How does an antibody hold a surface that offers exposed hydrocarbon, clustered carboxylates and a tail with almost no side chains? The first needs covering, the second need polar partners, and the third offers mostly backbone. That is the problem posed by our target, a bacterial MoaD/ThiS family protein. The structures and every verdict on binding come from computation rather than experiment.

Here is the target: MKIKVELKGFPIVSDVIGKKSLELDIDGRTLSDVIENLIGLYGTKVKEAFYDEKGRFDPIIQVALNGKTFVSPEEFGRPILQDGDTVAFLLLLAGG

And here is the starting antibody Fv: VH: QVQLVQSGAEVKKPGSSVKVSCKASGYTSTSDAIHWVRQAPGQGLEWMGWIFTRVGYTQYNEKFKGRVTITADKSTSTAYMELSSLRSEDTAVYYCARTDPYGAYWGQGTTVTVSS VL: DIQMTQSPSSLSASVGDRVTITCKASQNVDFAVAWYQQKPGKAPKSLISSLGKLHSGVPSRFSGSGSGTDFTLTISSLQPEDFATYFCQQNYDGPYTFGQGTKVEIK

Here is the predicted structure of the unmutated complex.
Amino acid sequence: MKIKVELKGFPIVSDVIGKKSLELDIDGRTLSDVIENLIGLYGTKVKEAFYDEKGRFDPIIQVALNGKTFVSPEEFGRPILQDGDTVAFLLLLAGG
Amino acid sequence: QVQLVQSGAEVKKPGSSVKVSCKASGYTSTSDAIHWVRQAPGQGLEWMGWIFTRVGYTQYNEKFKGRVTITADKSTSTAYMELSSLRSEDTAVYYCARTDPYGAYWGQGTTVTVSS
Amino acid sequence: DIQMTQSPSSLSASVGDRVTITCKASQNVDFAVAWYQQKPGKAPKSLISSLGKLHSGVPSRFSGSGSGTDFTLTISSLQPEDFATYFCQQNYDGPYTFGQGTKVEIK
Repeated sequence: MKIKVELKGFPIVSDVIGKKSLELDIDGRTLSDVIENLIGLYGTKVKEAFYDEKGRFDPIIQVALNGKTFVSPEEFGRPILQDGDTVAFLLLLAGG
Repeated sequence: QVQLVQSGAEVKKPGSSVKVSCKASGYTSTSDAIHWVRQAPGQGLEWMGWIFTRVGYTQYNEKFKGRVTITADKSTSTAYMELSSLRSEDTAVYYCARTDPYGAYWGQGTTVTVSS
Repeated sequence: DIQMTQSPSSLSASVGDRVTITCKASQNVDFAVAWYQQKPGKAPKSLISSLGKLHSGVPSRFSGSGSGTDFTLTISSLQPEDFATYFCQQNYDGPYTFGQGTKVEIK
């Protein structure tokens, strides 16, 4: 399925990729599938941006679905994505 | 609870450098984003740059044209901001700040005065 | 660079008043605007994150709204401790610029 990824609020990853948005073709329906696809395409710097040394998703990173719903890390394994969905990754910046 | 404690006030001559420290005390994360913001007397806030300490990623305001360097020492939970080639217009209070899921924290500020 | 322009530069208000402060971005910043409070001689205090959420310990009388280029901070019923200078900041694209500030004074 085709998923739109927005990285405007996540410069750590957008700088590595060289893009602030992109479209992914994923073979799955979960947010974990999106993140794993990004890591597979762009390498370990992307993985280190998302996960700590113990493999935990960094809580400073927020995930929004279709600009409406924030998704917690406990839901990343659920098959909630539909074709054409937009997933935004947003970093809490200092002060705001 | 987290406190950010900054180094003391400094008086510098034009052309020199200053290095301000920001030590986190209490409960901290190694993946924190730490920002530096300055405020000239009677003026607003100016973003200087930040570091994401887990991966060592830095981003700077191009206004400073490579005069600013932000680093961190994870073993001491301390971030640093160094501003080189100081000018009189660099006279300001320099703040460090961080945000995590539990709150937003600012240092007390460090006054840097640049005068001949 | 994205410029943030606040209106008004200052205002006078009484305790209990509804206060609105606007912030206009020079280009689209989606919803990525944060708000800060600063009292004289003190460090800024974070009020509203760029995700539109009140930071811990911030009273519910503070709210943020807007998207695109036009943003508003509202204080629904001004309290004595709310007399301060307020700043917006865009978190959309670096450098993450602040507005020039709005001073809220006692009428």

Numbering runs sequentially along each chain. Antibody residues carry the label heavy or light; the others belong to the target.

In the starting model, the target's tail, Leu93 through Gly96, lies between the two chains. Aromatic residues of heavy CDR2 cover Ile12, heavy Arg54 pairs with Asp58, and light-chain aspartates meet Lys8 and Lys20.

We begin with heavy arginine 54 to lysine and light glutamine 89 to aspartate. The predicted interaction keeps the strength of the starting design. Heavy Lys54 retains the Asp58 salt bridge and the hydrogen bonds to the Glu48 and Ala49 backbone, but lets go of Tyr51 and Asp52. Light position 89 only grazes the tail either way. Lysine seems to do enough of arginine's job, but we keep the starting design.

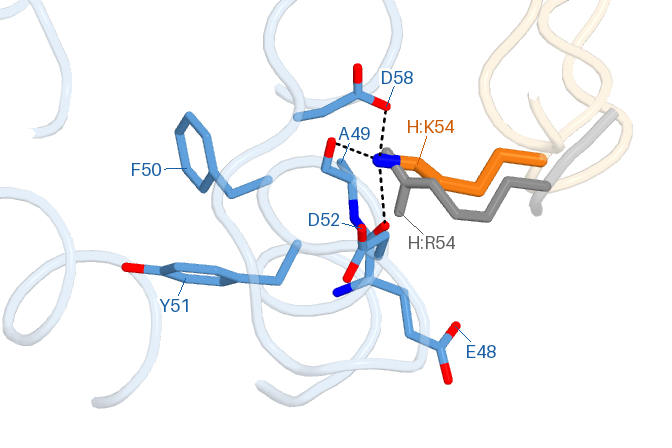
Heavy arginine 54 to lysine near Glu48, Ala49 and Asp58, with the old side chain gray, the new one orange and the target blue. In every panel, a dashed line is a polar contact in that particular model; the text follows the consensus of the predictions, so the two can differ.

Next come heavy serine 31 to asparagine and heavy tyrosine 57 to leucine. Relative to the start, they make a far poorer predicted binder. Heavy Asn31 touches Asp58 without serine's hydrogen bond. Heavy Tyr57, in CDR2, covers Pro11, Ile12 and Asp15 and hydrogen-bonds to that aspartate, whereas leucine reaches only Ile12. Either loss could matter.

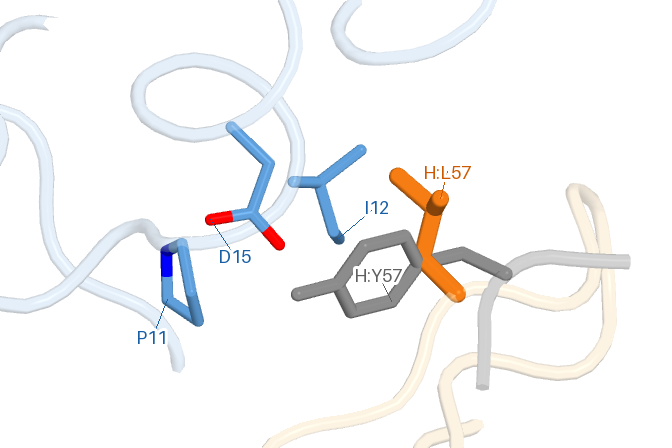
Heavy tyrosine 57 to leucine beside Pro11, Ile12 and Asp15.

Now take heavy proline 101 to tyrosine with light tyrosine 96 to phenylalanine. No effect on affinity is expected. In CDR3, heavy Tyr101 trades proline's packing against Pro59 for a backbone hydrogen bond, and reaches Ser72 and Pro73. Light Phe96 still covers Leu93, suggesting that the hydroxyl is dispensable. Neither substitution is kept.

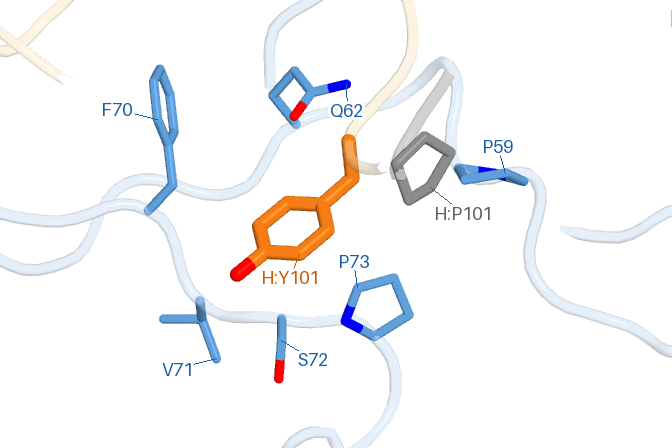
Heavy proline 101 to tyrosine near Pro59, Ser72 and Pro73, with the old binder laid onto the new pose.

With heavy arginine 98 to tyrosine and light histidine 55 to glutamate, the antibody is predicted to perform on a par with the start. Both original residues only skim the tail. Heavy Tyr98 finds no lasting partner and light Glu55 settles against Gly95, so little changes hands, and we move on without them.

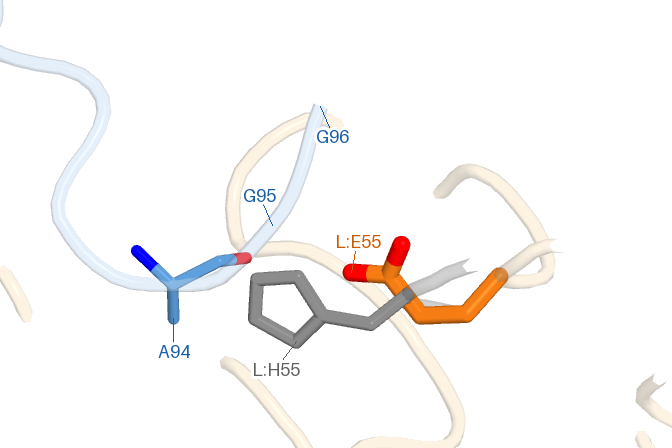
Light histidine 55 to glutamate beside Ala94, Gly95 and Gly96.

Heavy arginine 54 to lysine returns, with light alanine 34 to isoleucine. The modelled interaction loses strength against the start. The lysine behaves as before, while light Ile34 contacts Leu93 and Gly95 in place of alanine's Gly96. Since the lysine was tolerated earlier, suspicion falls on the branched side chain, which may crowd the tail.

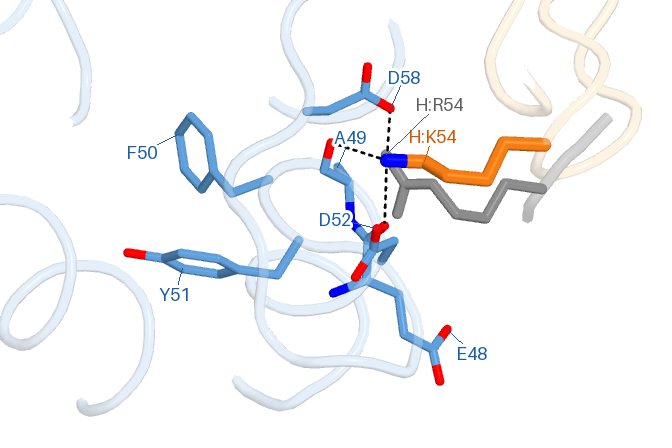
Heavy arginine 54 to lysine near Glu48, Ala49, Tyr51 and Asp58.

Another candidate combines heavy histidine 35 to lysine with heavy arginine 54 to lysine. Relative to the start, it is a poorer predicted binder. Heavy Lys54 again keeps Asp58. Heavy His35, in CDR1, lies against Leu93 and Ala94 and bonds to the Ala94 backbone, but its replacement engages Gly96. The pose shifts, and heavy Thr99 loses its bond to Leu93. The compact ring probably helps position the tail.

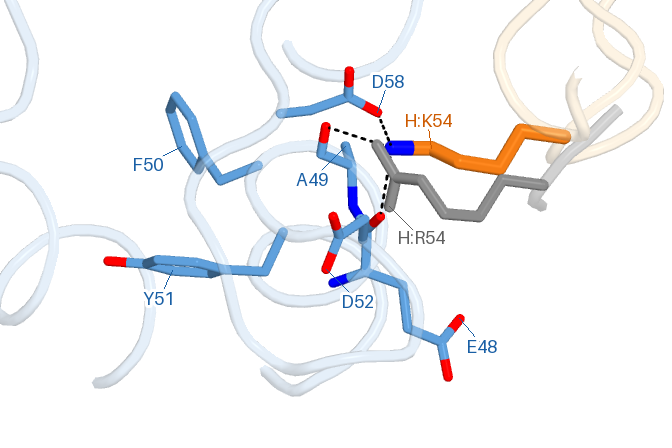
Heavy arginine 54 to lysine among Glu48, Ala49, Asp52 and Asp58.

Consider heavy phenylalanine 52 to asparagine with heavy threonine 99 to tyrosine. The expected effect on affinity is strongly detrimental. The phenylalanine covers Ile12 and Ile60, and the CDR3 threonine bonds to the Leu93 and Gly95 backbone. No trustworthy pose emerges for the candidate, so we can only suppose that lost hydrophobic cover, bulk beside the tail, or both are responsible.

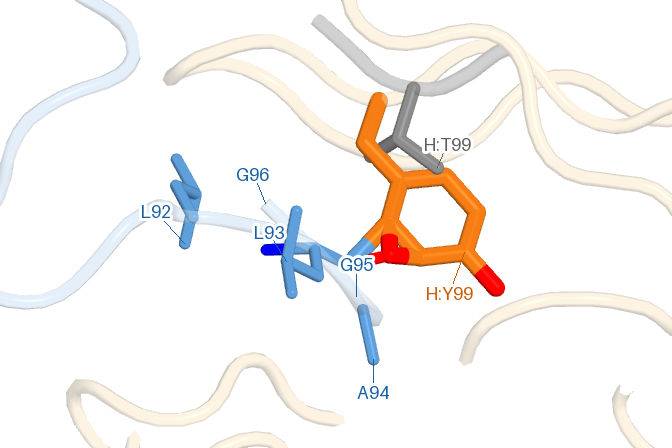
Heavy threonine 99 to tyrosine by the tail, Leu92 through Gly96.

Then we have heavy serine 31 to aspartate and heavy tyrosine 57 to phenylalanine. Against the target, this form is predicted to perform worse than the start. Heavy Asp31 replaces a hydrogen bond with a negative charge near Asp52 and Asp58. Heavy Phe57 preserves the ring contacts but cannot hydrogen-bond to Asp15. Both substitutions plausibly serve the target's carboxylates less well.

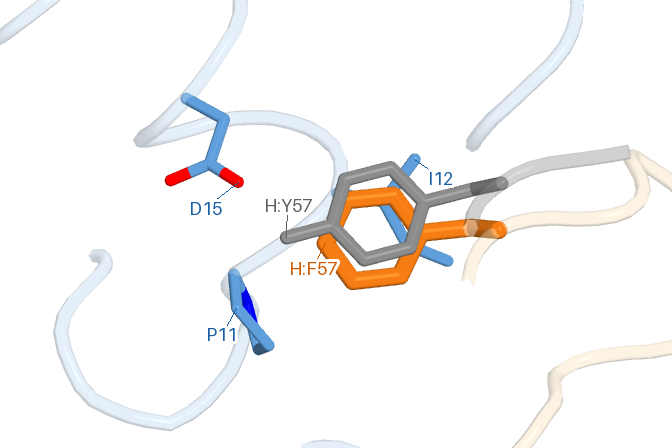
Heavy tyrosine 57 to phenylalanine beside Pro11, Ile12 and Asp15.

We turn to light aspartate 30 to leucine and light histidine 55 to glutamine. The predicted interaction gains strength over the start. In CDR1, light Leu30 gives up the Lys8 salt bridge and only brushes Gly67 and Ala88. Light Gln55 rests against Gly95, as light Ser49 now does too. The tail may fit more snugly, although glutamate made the same contact without benefit, so the explanation is incomplete. This becomes the best design so far.

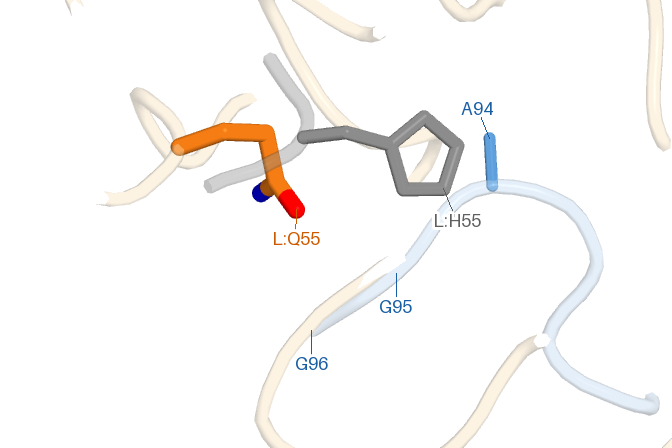
Light histidine 55 to glutamine beside Ala94, Gly95 and Gly96.

Onto it go light glycine 52 to asparagine and light aspartate 93 to glutamate. Relative to the best design so far, they make a better predicted binder. Light position 52 has no persistent contact either way, and light Glu93, in CDR3, keeps both the Lys20 salt bridge and the Lys8 contact. The longer side chain may reach more comfortably, but the contacts don't settle it. Elsewhere, heavy Val55 meets Ile12 and light Leu30 meets Leu90. Both substitutions carry forward.

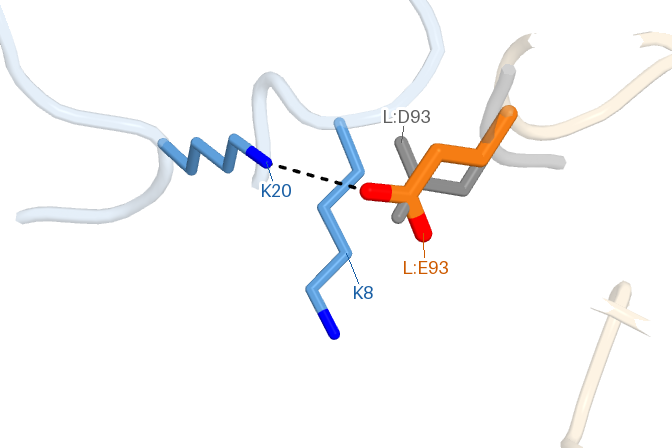
Light aspartate 93 to glutamate with Lys8 and Lys20.

Now try heavy serine 31 to arginine and light leucine 30 to isoleucine. The expected effect on affinity is detrimental. Heavy Arg31 gains a salt bridge to Asp52, but loses the Asp58 hydrogen bond and approaches the positive Arg56. Light Ile30 moves from Leu90 to Gly67, and several heavy-chain contacts with the tail disappear. A new salt bridge may not pay when a like charge sits next door.

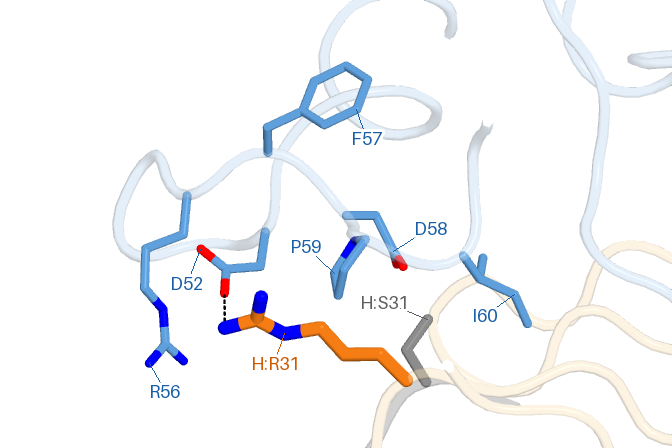
Heavy serine 31 to arginine among Asp52, Arg56, Asp58 and Pro59.

With heavy proline 101 to leucine and heavy alanine 104 to valine, predicted performance falls below the best design so far. Heavy Leu101 still meets Pro59, and heavy Val104 presses on Ala94, which alanine only skimmed. Meanwhile heavy Asp100 loses its backbone bond to Gly96, and heavy Thr99 leaves Gly95. Added bulk may be nudging the tail aside.

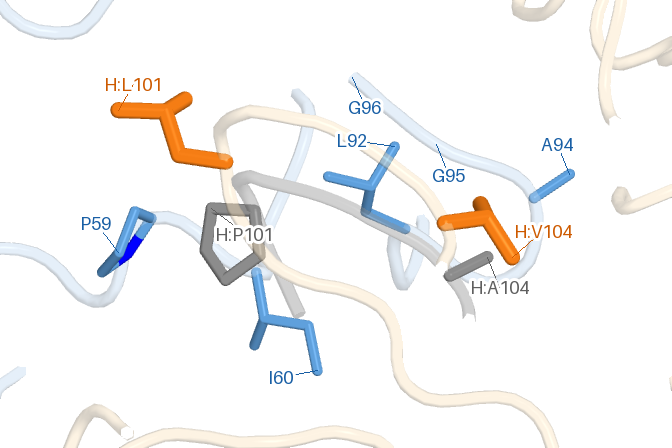
Heavy proline 101 to leucine and heavy alanine 104 to valine near Pro59, Ala94 and Gly95.

Next are heavy tyrosine 57 to threonine and light tyrosine 92 to lysine. The modelled interaction loses strength against the best design so far. Heavy Thr57 keeps Ile12 but abandons Pro11 and Asp15. Light Tyr92 spreads over Lys8, Gly9 and Leu90, which lysine hardly reaches. Two broad rings are gone, and either could account for the decline.

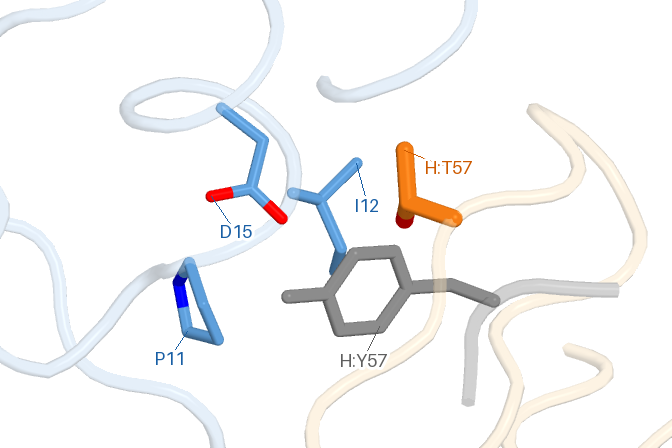
Heavy tyrosine 57 to threonine beside Pro11, Ile12 and Asp15.

Take heavy proline 101 to phenylalanine with light lysine 53 to arginine. Relative to the best design so far, this is a better predicted binder. The partners are unchanged: heavy Phe101 lies against Pro59, and light Arg53, in CDR2, touches Gly96 and bonds to its backbone. Aromatic rings suit proline, and arginine offers more hydrogen-bond donors, but tyrosine at heavy 101 brought no gain earlier, and we cannot apportion the credit. We keep both.

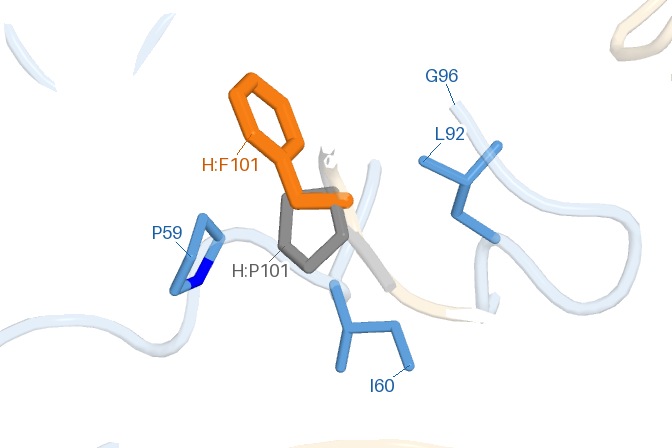
Heavy proline 101 to phenylalanine near Pro59 and Ile60.

Here we pair heavy arginine 54 to asparagine with heavy threonine 99 to tyrosine. The expected effect on affinity is strongly detrimental. Heavy Asn54 still bonds to the Glu48 and Tyr51 backbone but, unlike lysine, cannot form the Asp58 salt bridge. Heavy Tyr99 loses the Leu93 hydrogen bond and the Gly95 contact. Both candidates carrying this tyrosine fare badly, though neither tests it alone.

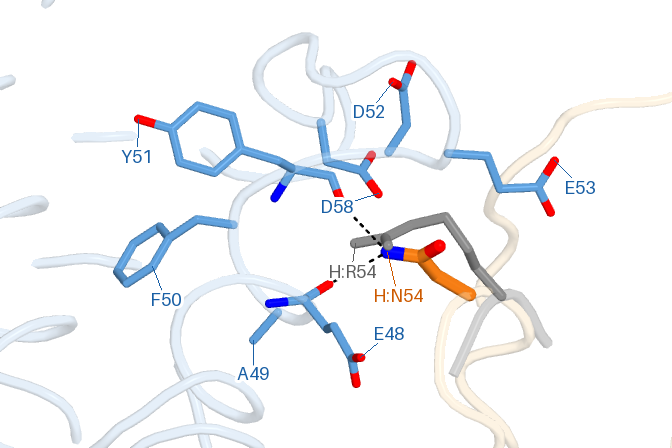
Heavy arginine 54 to asparagine near Glu48, Tyr51 and Asp58.

With heavy phenylalanine 52 to tyrosine and light tyrosine 96 to valine, the antibody is predicted to perform far worse than the best design so far. Heavy Tyr52 keeps Ile12 and Ile60 and even adds a hydrogen bond to Asp58. Light Val96, however, scarcely reaches Leu93. Since phenylalanine was tolerated there, losing the ring is a plausible cause, though the new hydroxyl is not cleared.

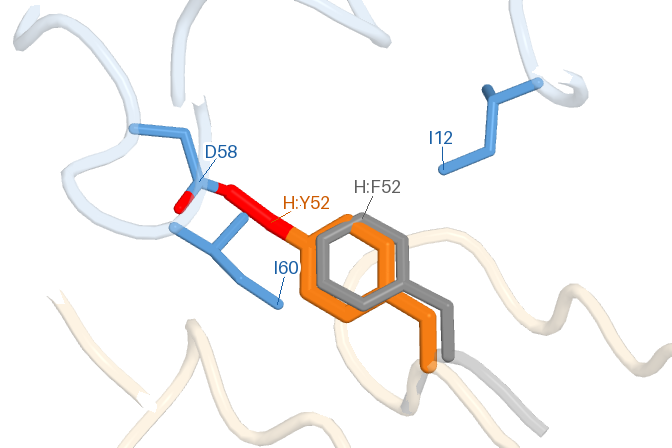
Heavy phenylalanine 52 to tyrosine with Ile12, Asp58 and Ile60.

Now come heavy threonine 99 to serine and light phenylalanine 31 to tyrosine. The predicted interaction is much weaker than that of the best design so far. Heavy Ser99 keeps its hold on Leu93 but, a methyl group short, leaves Ala94 and Gly95. Light Tyr31 keeps Phe70 and loses Ala64. Such small changes suggest a close fit at one or both positions.

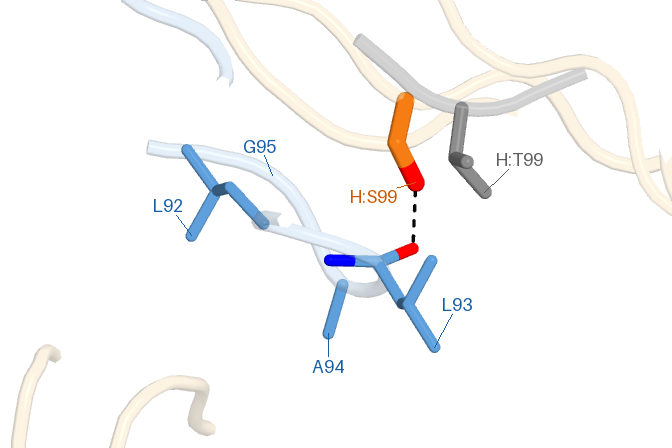
Heavy threonine 99 to serine beside Leu93, Ala94 and Gly95.

Consider heavy tyrosine 57 to lysine with light serine 50 to leucine. Relative to the best design so far, they make a far poorer predicted binder. Heavy Lys57 forms a salt bridge with Asp15 but uncovers Pro11. Light Leu50 gains packing with Phe70 and Leu92, while heavy His35 loses its bond to Leu93 and heavy Trp50 moves off that leucine. The new contacts apparently cannot repay the disturbance.

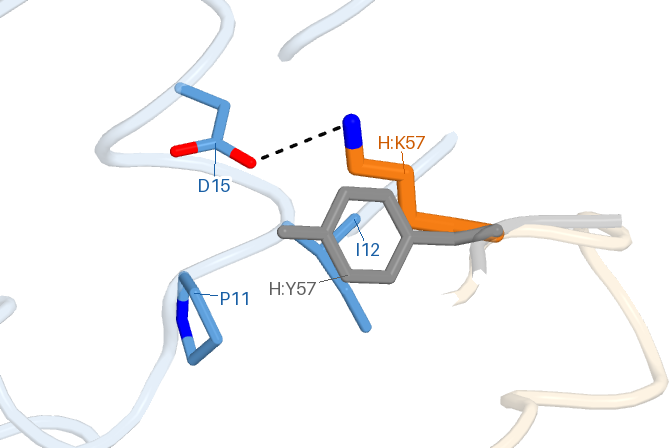
Heavy tyrosine 57 to lysine beside Pro11, Ile12 and Asp15.

The overall best therefore carries light Leu30, Asn52, Arg53, Gln55 and Glu93, together with heavy Phe101. It has a confidently modelled interface and is predicted to bind far better than the start.

Its sequence is: VH: QVQLVQSGAEVKKPGSSVKVSCKASGYTSTSDAIHWVRQAPGQGLEWMGWIFTRVGYTQYNEKFKGRVTITADKSTSTAYMELSSLRSEDTAVYYCARTDFYGAYWGQGTTVTVSS VL: DIQMTQSPSSLSASVGDRVTITCKASQNVLFAVAWYQQKPGKAPKSLISSLNRLQSGVPSRFSGSGSGTDFTLTISSLQPEDFATYFCQQNYEGPYTFGQGTKVEIK

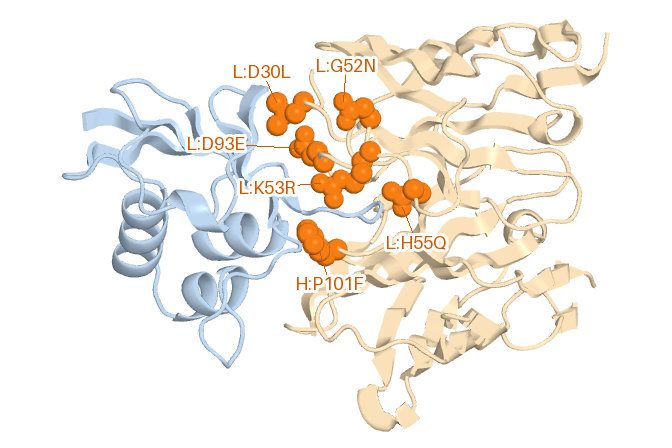
The final complex, with the target pale blue, the binder pale orange and the side chains that differ from the start as orange spheres.

So what does this target want? Remembering that every substitution came with a partner, the predictions favor a close, uncrowded fit around the tail. Heavy His35 and Thr99 bond to the Leu93 backbone, heavy Trp50 and light Tyr96 cover its side chain, and heavy Asp100 and light Ser49 and Arg53 hold the terminal glycines.

They favor rings over the nonpolar patches: heavy Phe52 on Ile12 and Ile60, heavy Phe101 on Pro59, light Phe31 on Ala64 and Phe70, and light Tyr92 on Leu90. Heavy 57 does best as tyrosine, covering Pro11 and Ile12 while bonding to Asp15. For the charges, they favor a long cation at heavy 54 and a small hydroxyl at heavy 31, both facing Asp58, and glutamate at light 93 facing Lys20. The salt bridge to Lys8 appears expendable.

They argue against extra bulk beside the tail, either charge at heavy 31, and giving up a well-seated ring, even when a new salt bridge or hydrogen bond comes in exchange.